Engineer: What surface does this nanobody cover on its target, a CoA-binding domain-containing protein?

Target: MQNPTQDTMRELLENAKSIAVVGLSDKEDRTSFQIAKAMQQEGYKIIPVNPTVDEVLGEKSYNTLAEVEESIDIINVFRRPEHLVEVAEDALNTNCKVFWAQQGIVNEEADELLKENEFTVIMDSCIKVVHAVTVGK

Starting nanobody: EVQLVESGGGLVQPGGSLRLSCAASGFKFRLKFMSWVRQAPGKGLEWIGRIVFLGKTDYNPSLQSLVTISRDNSKNTLYLQMNSLRAEDTATYYCARSFSGRPGAFDYWGQGTTVTVSS

Co-folded model of the target and the binder:
Amino acid sequence: MQNPTQDTMRELLENAKSIAVVGLSDKEDRTSFQIAKAMQQEGYKIIPVNPTVDEVLGEKSYNTLAEVEESIDIINVFRRPEHLVEVAEDALNTNCKVFWAQQGIVNEEADELLKENEFTVIMDSCIKVVHAVTVGK
Amino acid sequence: EVQLVESGGGLVQPGGSLRLSCAASGFKFRLKFMSWVRQAPGKGLEWIGRIVFLGKTDYNPSLQSLVTISRDNSKNTLYLQMNSLRAEDTATYYCARSFSGRPGAFDYWGQGTTVTVSS
Repeated sequence: MQNPTQDTMRELLENAKSIAVVGLSDKEDRTSFQIAKAMQQEGYKIIPVNPTVDEVLGEKSYNTLAEVEESIDIINVFRRPEHLVEVAEDALNTNCKVFWAQQGIVNEEADELLKENEFTVIMDSCIKVVHAVTVGK
Repeated sequence: EVQLVESGGGLVQPGGSLRLSCAASGFKFRLKFMSWVRQAPGKGLEWIGRIVFLGKTDYNPSLQSLVTISRDNSKNTLYLQMNSLRAEDTATYYCARSFSGRPGAFDYWGQGTTVTVSS
């Protein structure tokens, strides 16, 4: 799998207003929490998606992406690679076409499924880092 | 060229069973959500259900106990098993390819196969 160019990722971040964060932990020492908080501080609406928590960062948490009633511009994923196809299928039930798996998370089958269904796919990439080096520049 | 060809329709007695097939070609069948839809004479389209990449099925709640959708990715074939058929199940049955997971988001349709449930 191959990520989009840096210019493409910058445009996605510049145009987005909402980010659904799959696997967002409510524990402050976890990477998912820290990254989501940083993006919230940059002005993005965070939509937590985690069936094990009720609320994160002042936002209601949904059990699945399909249940999210709000508009989603980017789906950001903090789940282990073996769960990524399941998350990708859930993403197909939304109107969002941008799937962004965090650094260290790659699944070739999910990549193939998403791209065949017209998603822009980013994997093994930290959304906070990309934002800092593109939009934050 | 994307093609979807339904087969297996015909006349069946009330209470009977029937399995419909949909042969798919011209696309990566295993990577698409697939649905069955029907249209009774003089009525609108009624969604029956779908099957996703990993094989999970979602059904119209009113039909859930009567139908089973399956797929065979090695044969590029979608199936609809119908049981305990009633006269109101008389319809033309279509398979459809989804371009998204949202209801009603279909980009290709078959020609349909007609099922008549009659004594």

Analyst: It covers two helices and adjoining loops, where the target's hydrophobic V85, L92 and L113 lie among acidic E86, E89, E109, E112 and E116. Numbering is sequential along each chain, with no antibody scheme. All structures and binding outcomes here are computed predictions, not measurements.

Engineer: Taking the start as our working design, is binding worse or better with V to I at position 52?

Analyst: Worse, by prediction. In CDR2, V52 rests against the target's E89. Isoleucine's extra carbon may crowd that spot, though the mutant has no reliable pose to confirm it.

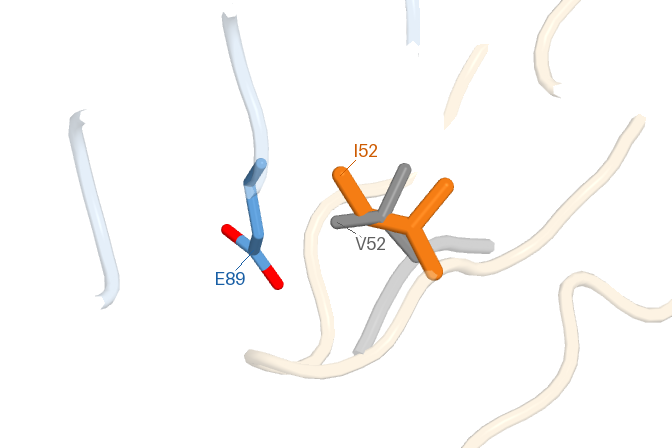
V to I at position 52 near target E89, with the old side chain gray, the new one orange and target residues blue. Each close-up shows one of several predicted models, with close polar atoms joined by dashes; the text counts only contacts that most of the models share.

Engineer: True or false: K to R at position 32, V to I at 52 and S to N at 100 together weaken binding.

Analyst: True, predicted binding weakens. In CDR1, K32 hydrogen-bonds to the backbone of target E116, while S100 in CDR3 grazes target L92. The mutant's placement is uncertain. I52 is unfavorable alone and may explain the loss.

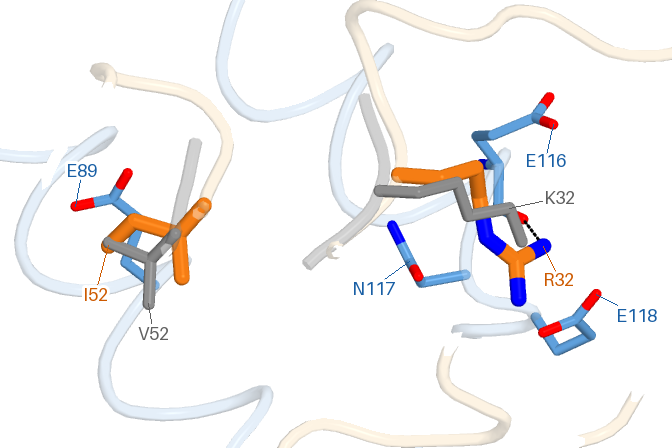
K to R at position 32 and V to I at 52, with target E89, E116, N117 and E118.

Engineer: Should L to F at position 54, F to Y at 99 and S to V at 100 go into affinity maturation?

Analyst: No; they are predicted to undermine binding. In CDR2, L54 lies against target V85 and E89, while the binder's F99 and S100 only brush target K97 and L92. Disturbing L54 is a plausible cause, but the changes come together and yield no dependable pose.

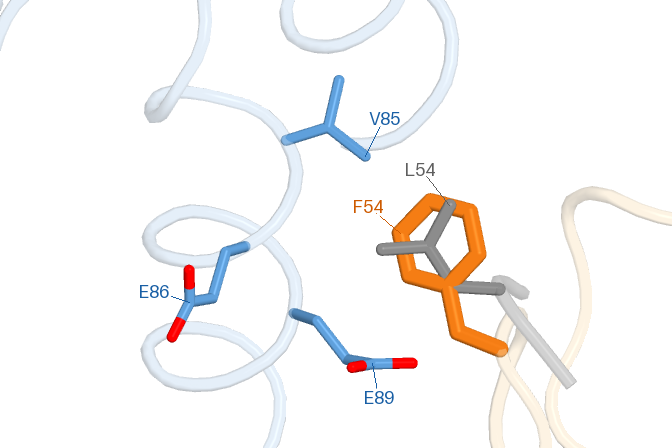
L to F at position 54, with target V85, E86 and E89.

Engineer: Tell me whether S to N at position 100 alone improves affinity.

Analyst: Yes, predicted affinity improves. Serine hardly reaches target L92, whereas asparagine settles against target K97, perhaps thanks to its greater length. N100 joins the working design.

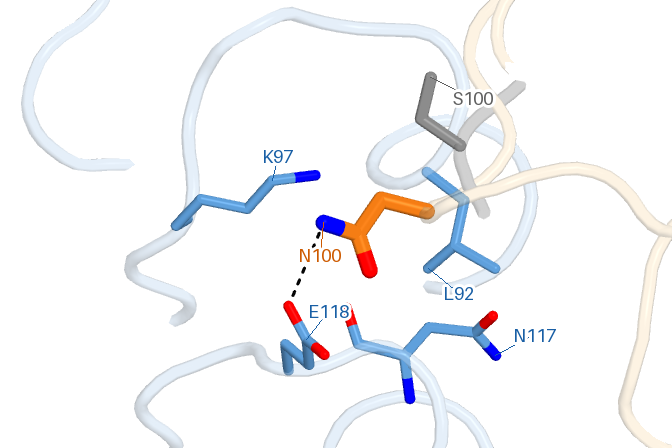
S to N at position 100, with target L92, K97, N117 and E118.

Engineer: Is binding worse or better with R to E at position 102?

Analyst: Far worse, as modelled. In CDR3, R102 only skims target T94 and N95, and the mutant cannot be placed reliably, so contacts don't explain it. The acidic target surface may repel the new negative charge.

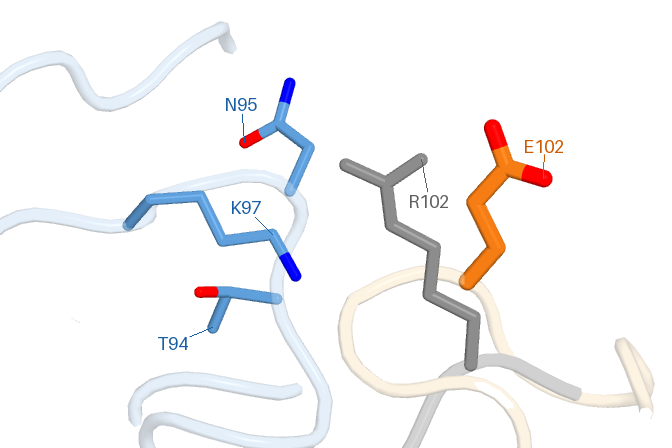
R to E at position 102, with target T94, N95 and K97.

Engineer: True or false: L to R at position 54 makes a weaker binder.

Analyst: True, it is predicted to be much weaker, with no settled pose. In the working design, L54 presses on target E86 and E89, and its backbone hydrogen-bonds to E89. Arginine might seem suited to those acids, but leucine's fit against their carbon stems probably matters more.

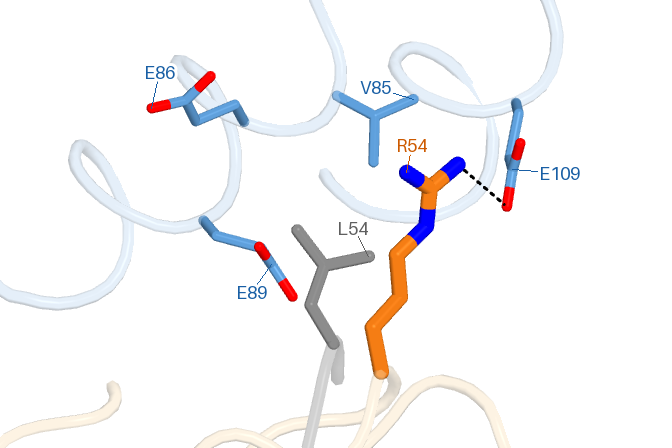
L to R at position 54, with target V85, E86, E89 and E109.

Engineer: Should we take forward L to Y at position 31, L to R at 54 and G to L at 101?

Analyst: No; expected binding falls sharply. In CDR1, L31 nestles against target E112, L113 and E116, while G101 in CDR3 lightly touches target L92 and N93. The new contacts are uncertain. R54 could account for the drop by itself, so the other changes cannot be judged.

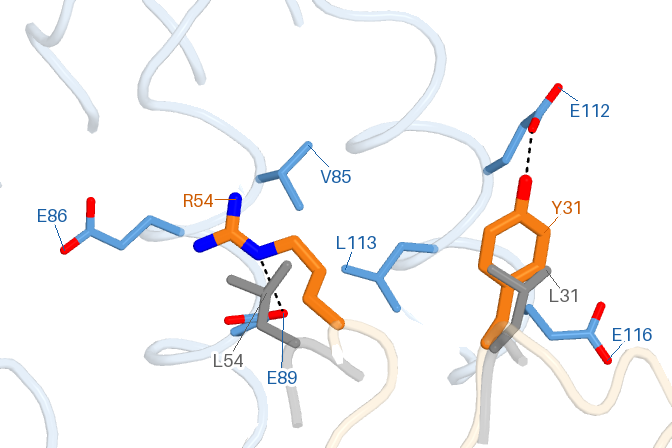
L to Y at position 31 and L to R at 54, with target V85, E86, E89, E112, L113 and E116.

Engineer: Does L to N at position 54 improve affinity?

Analyst: No, computed affinity drops steeply, and no clear pose emerges. Asparagine is near leucine in size but polar, which suggests that the contact with target E86 and E89 needs a nonpolar side chain.

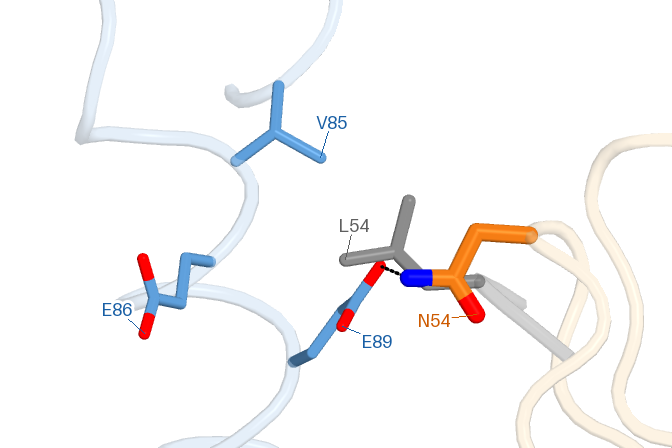
L to N at position 54, with target V85, E86 and E89.

Engineer: Is binding worse or better with L to Y at position 31, K to T at 32 and R to E at 102?

Analyst: Far worse in the prediction. The binder's L31 packing and K32 hydrogen bond, both involving target E116, are at stake, but the mutant's arrangement is unresolved. E102 is very unfavorable alone and may be explanation enough.

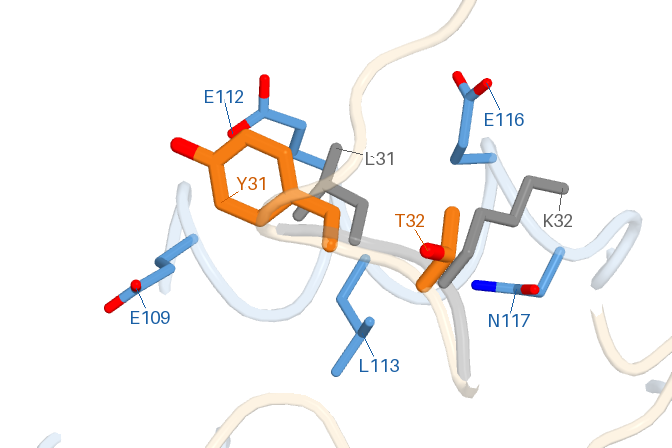
L to Y at position 31 and K to T at 32, laid onto the earlier design's pose, with target E109, E112, L113, E116 and N117.

Engineer: True or false: F to Y at position 53 weakens binding.

Analyst: False, it is predicted to become much stronger. This CDR2 ring keeps its contacts with target V85, E109 and L113, and its backbone still bonds to E89. The added hydroxyl hydrogen-bonds to target E109, which likely explains the gain: tyrosine suits a hydrophobic patch with an acidic rim. Y53 is carried forward.

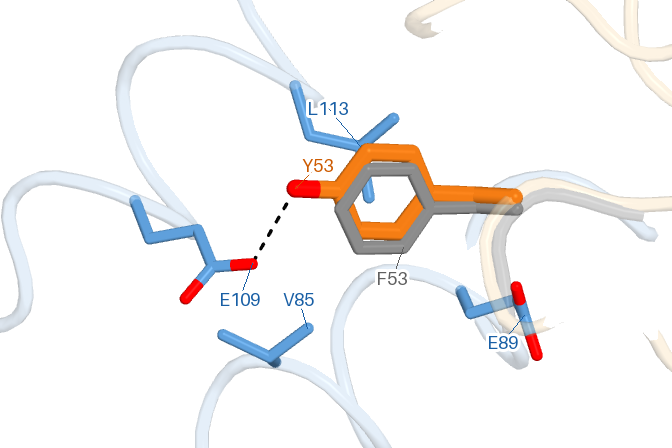
F to Y at position 53, with target V85, E89, E109 and L113.

Engineer: Should L to H at position 54 go into affinity maturation?

Analyst: No; modelled binding suffers badly. The binder's L54 now sits against target V85, E86 and E89, and histidine gives no trustworthy pose. A flat, polar ring presumably cannot reproduce leucine's branched, nonpolar fit.

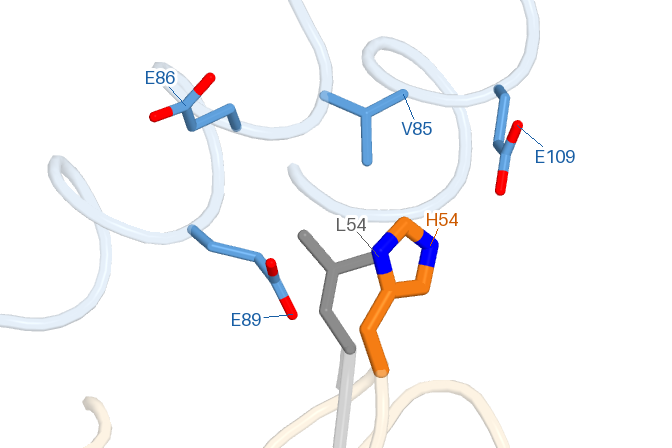
L to H at position 54, with target V85, E86, E89 and E109.

Engineer: Tell me whether R to Y at position 30 improves affinity.

Analyst: No, predicted affinity drops greatly. In CDR1, R30 forms a salt bridge with target E112, and tyrosine replaces it with a hydrogen bond. Losing a positive charge beside this acidic helix may be the cost.

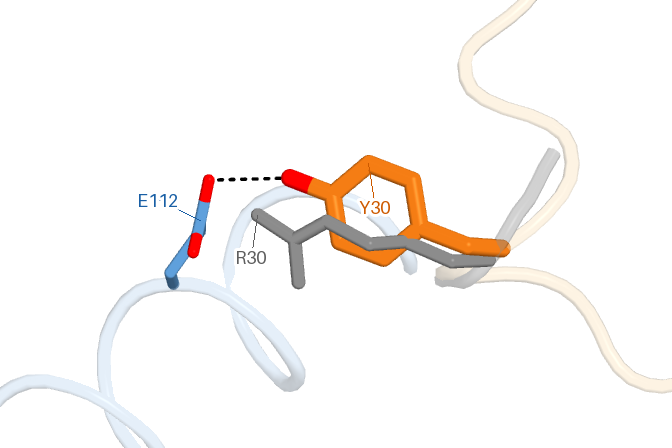
R to Y at position 30, with target E112.

Engineer: Is binding worse or better with R to N at position 102?

Analyst: Neither; it is predicted to be about the same. Arginine here grazes target L92 and N95, and asparagine is just as marginal against T94 and N95. The working design keeps R102.

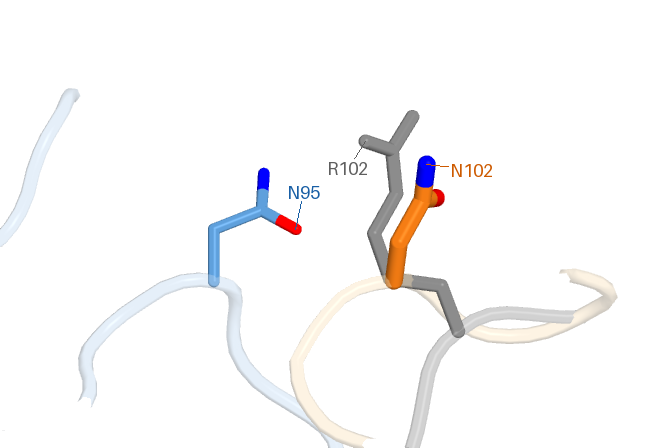
R to N at position 102, with target N95.

Engineer: True or false: R to Y at position 102 makes a weaker binder.

Analyst: False; computed binding barely shifts, and R102 stays. Tyrosine trades arginine's faint contacts for no lasting one. With two neutral replacements tolerated, glutamate's penalty probably comes from its negative charge.

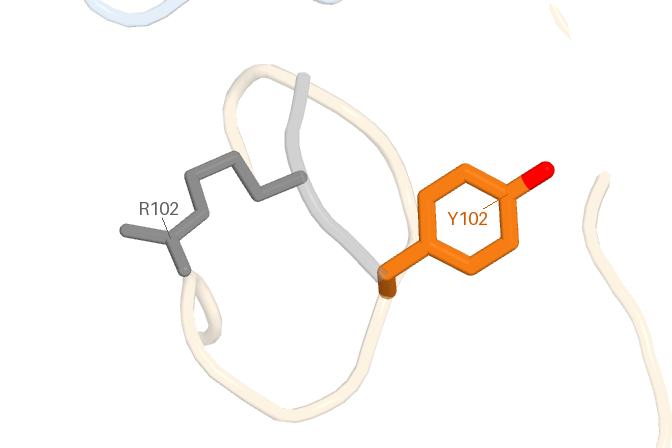
R to Y at position 102, with the old binder laid onto the new pose and no target residue close enough to draw.

Engineer: Should N to Y at position 100 go into affinity maturation?

Analyst: Optional; predicted binding is essentially unaffected. In this design N100 only brushes target L92 and K97. Tyrosine lies against target L92, K97, N117 and F119 and hydrogen-bonds to K97, so the contacts don't explain the lack of gain. N100 stays.

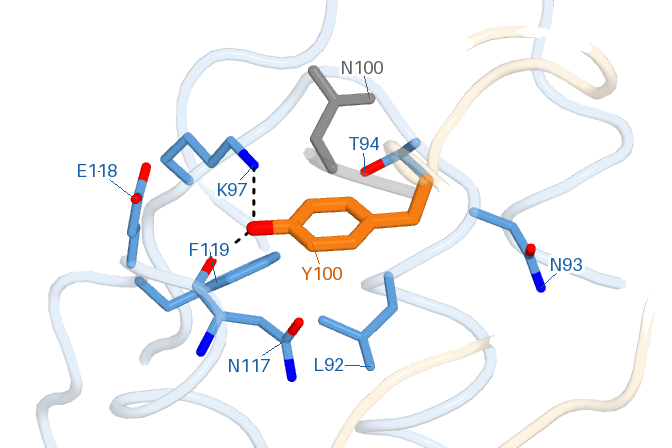
N to Y at position 100, with target residues including L92, K97, N117 and F119.

Engineer: Do L to Y at position 31, S to N at 98 and F to K at 99 improve affinity?

Analyst: Yes, predicted affinity improves greatly, and all three are kept. Y31 retains leucine's packing against target E112, L113 and E116 and its backbone bond to N117, and adds a hydrogen bond to E112. CDR3 positions 98 and 99 make no stable target contact before or after.

Elsewhere, the binder's K32 gains a hydrogen bond to target N117, Y53 meets target E89 and N100 settles on target L92. The binder's R30 loses its salt bridge to target E112, so that bridge appears dispensable here. Y31 is a plausible contributor, but no mutant isolates it, and the credit belongs to the set.

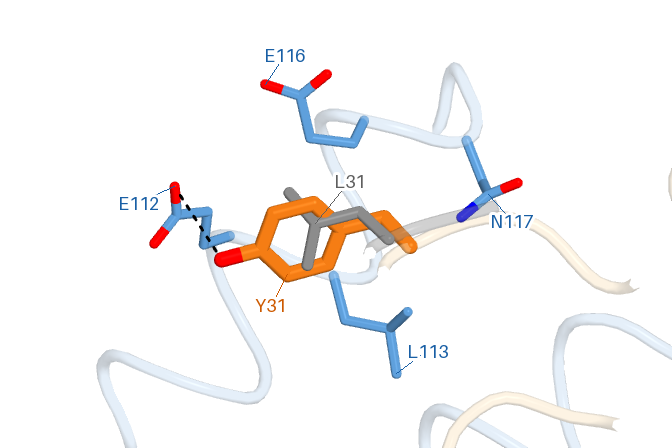
L to Y at position 31, with target E112, L113, E116 and N117.

Engineer: Which design is best overall?

Analyst: That one, which differs from the start by Y31, Y53, N98, K99 and N100. It is predicted to bind far better than the start, with a confidently modelled interface.

Final nanobody: EVQLVESGGGLVQPGGSLRLSCAASGFKFRYKFMSWVRQAPGKGLEWIGRIVYLGKTDYNPSLQSLVTISRDNSKNTLYLQMNSLRAEDTATYYCARNKNGRPGAFDYWGQGTTVTVSS

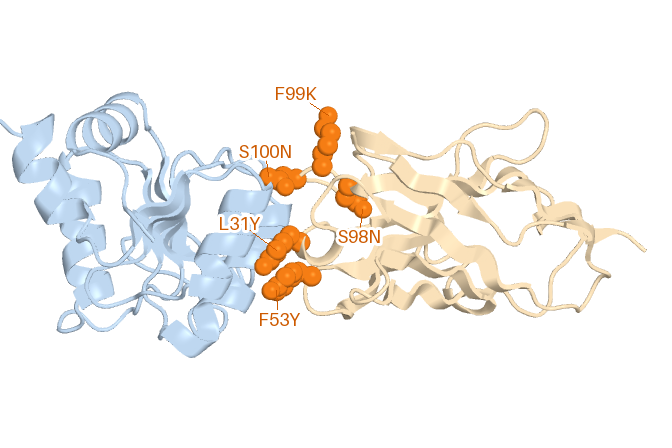
The whole final complex, with the target pale blue, the binder pale orange and side chains that differ from the start as orange spheres.

Engineer: What does this target want from a binder?

Analyst: The predictions favor side chains that cover its hydrophobic patches while bonding to the surrounding acids. Tyrosine at binder position 53 reaches target E109, and tyrosine at 31, accompanied by N98 and K99, reaches target E112. Against the target's E89 helix, they favor aliphatic V52 and L54.

In support, the binder's K28 and K32 engage target E116, F33 covers target E89 and L92, and R50 bonds to target N93. The binder's G101 pairs backbone to backbone with target L92 and T94. Position 100 accepts asparagine or tyrosine, and 102 accepts arginine, asparagine or tyrosine.

The predictions disfavor isoleucine at 52, polar or charged replacements at 54, tyrosine in place of R30, and glutamate at 102.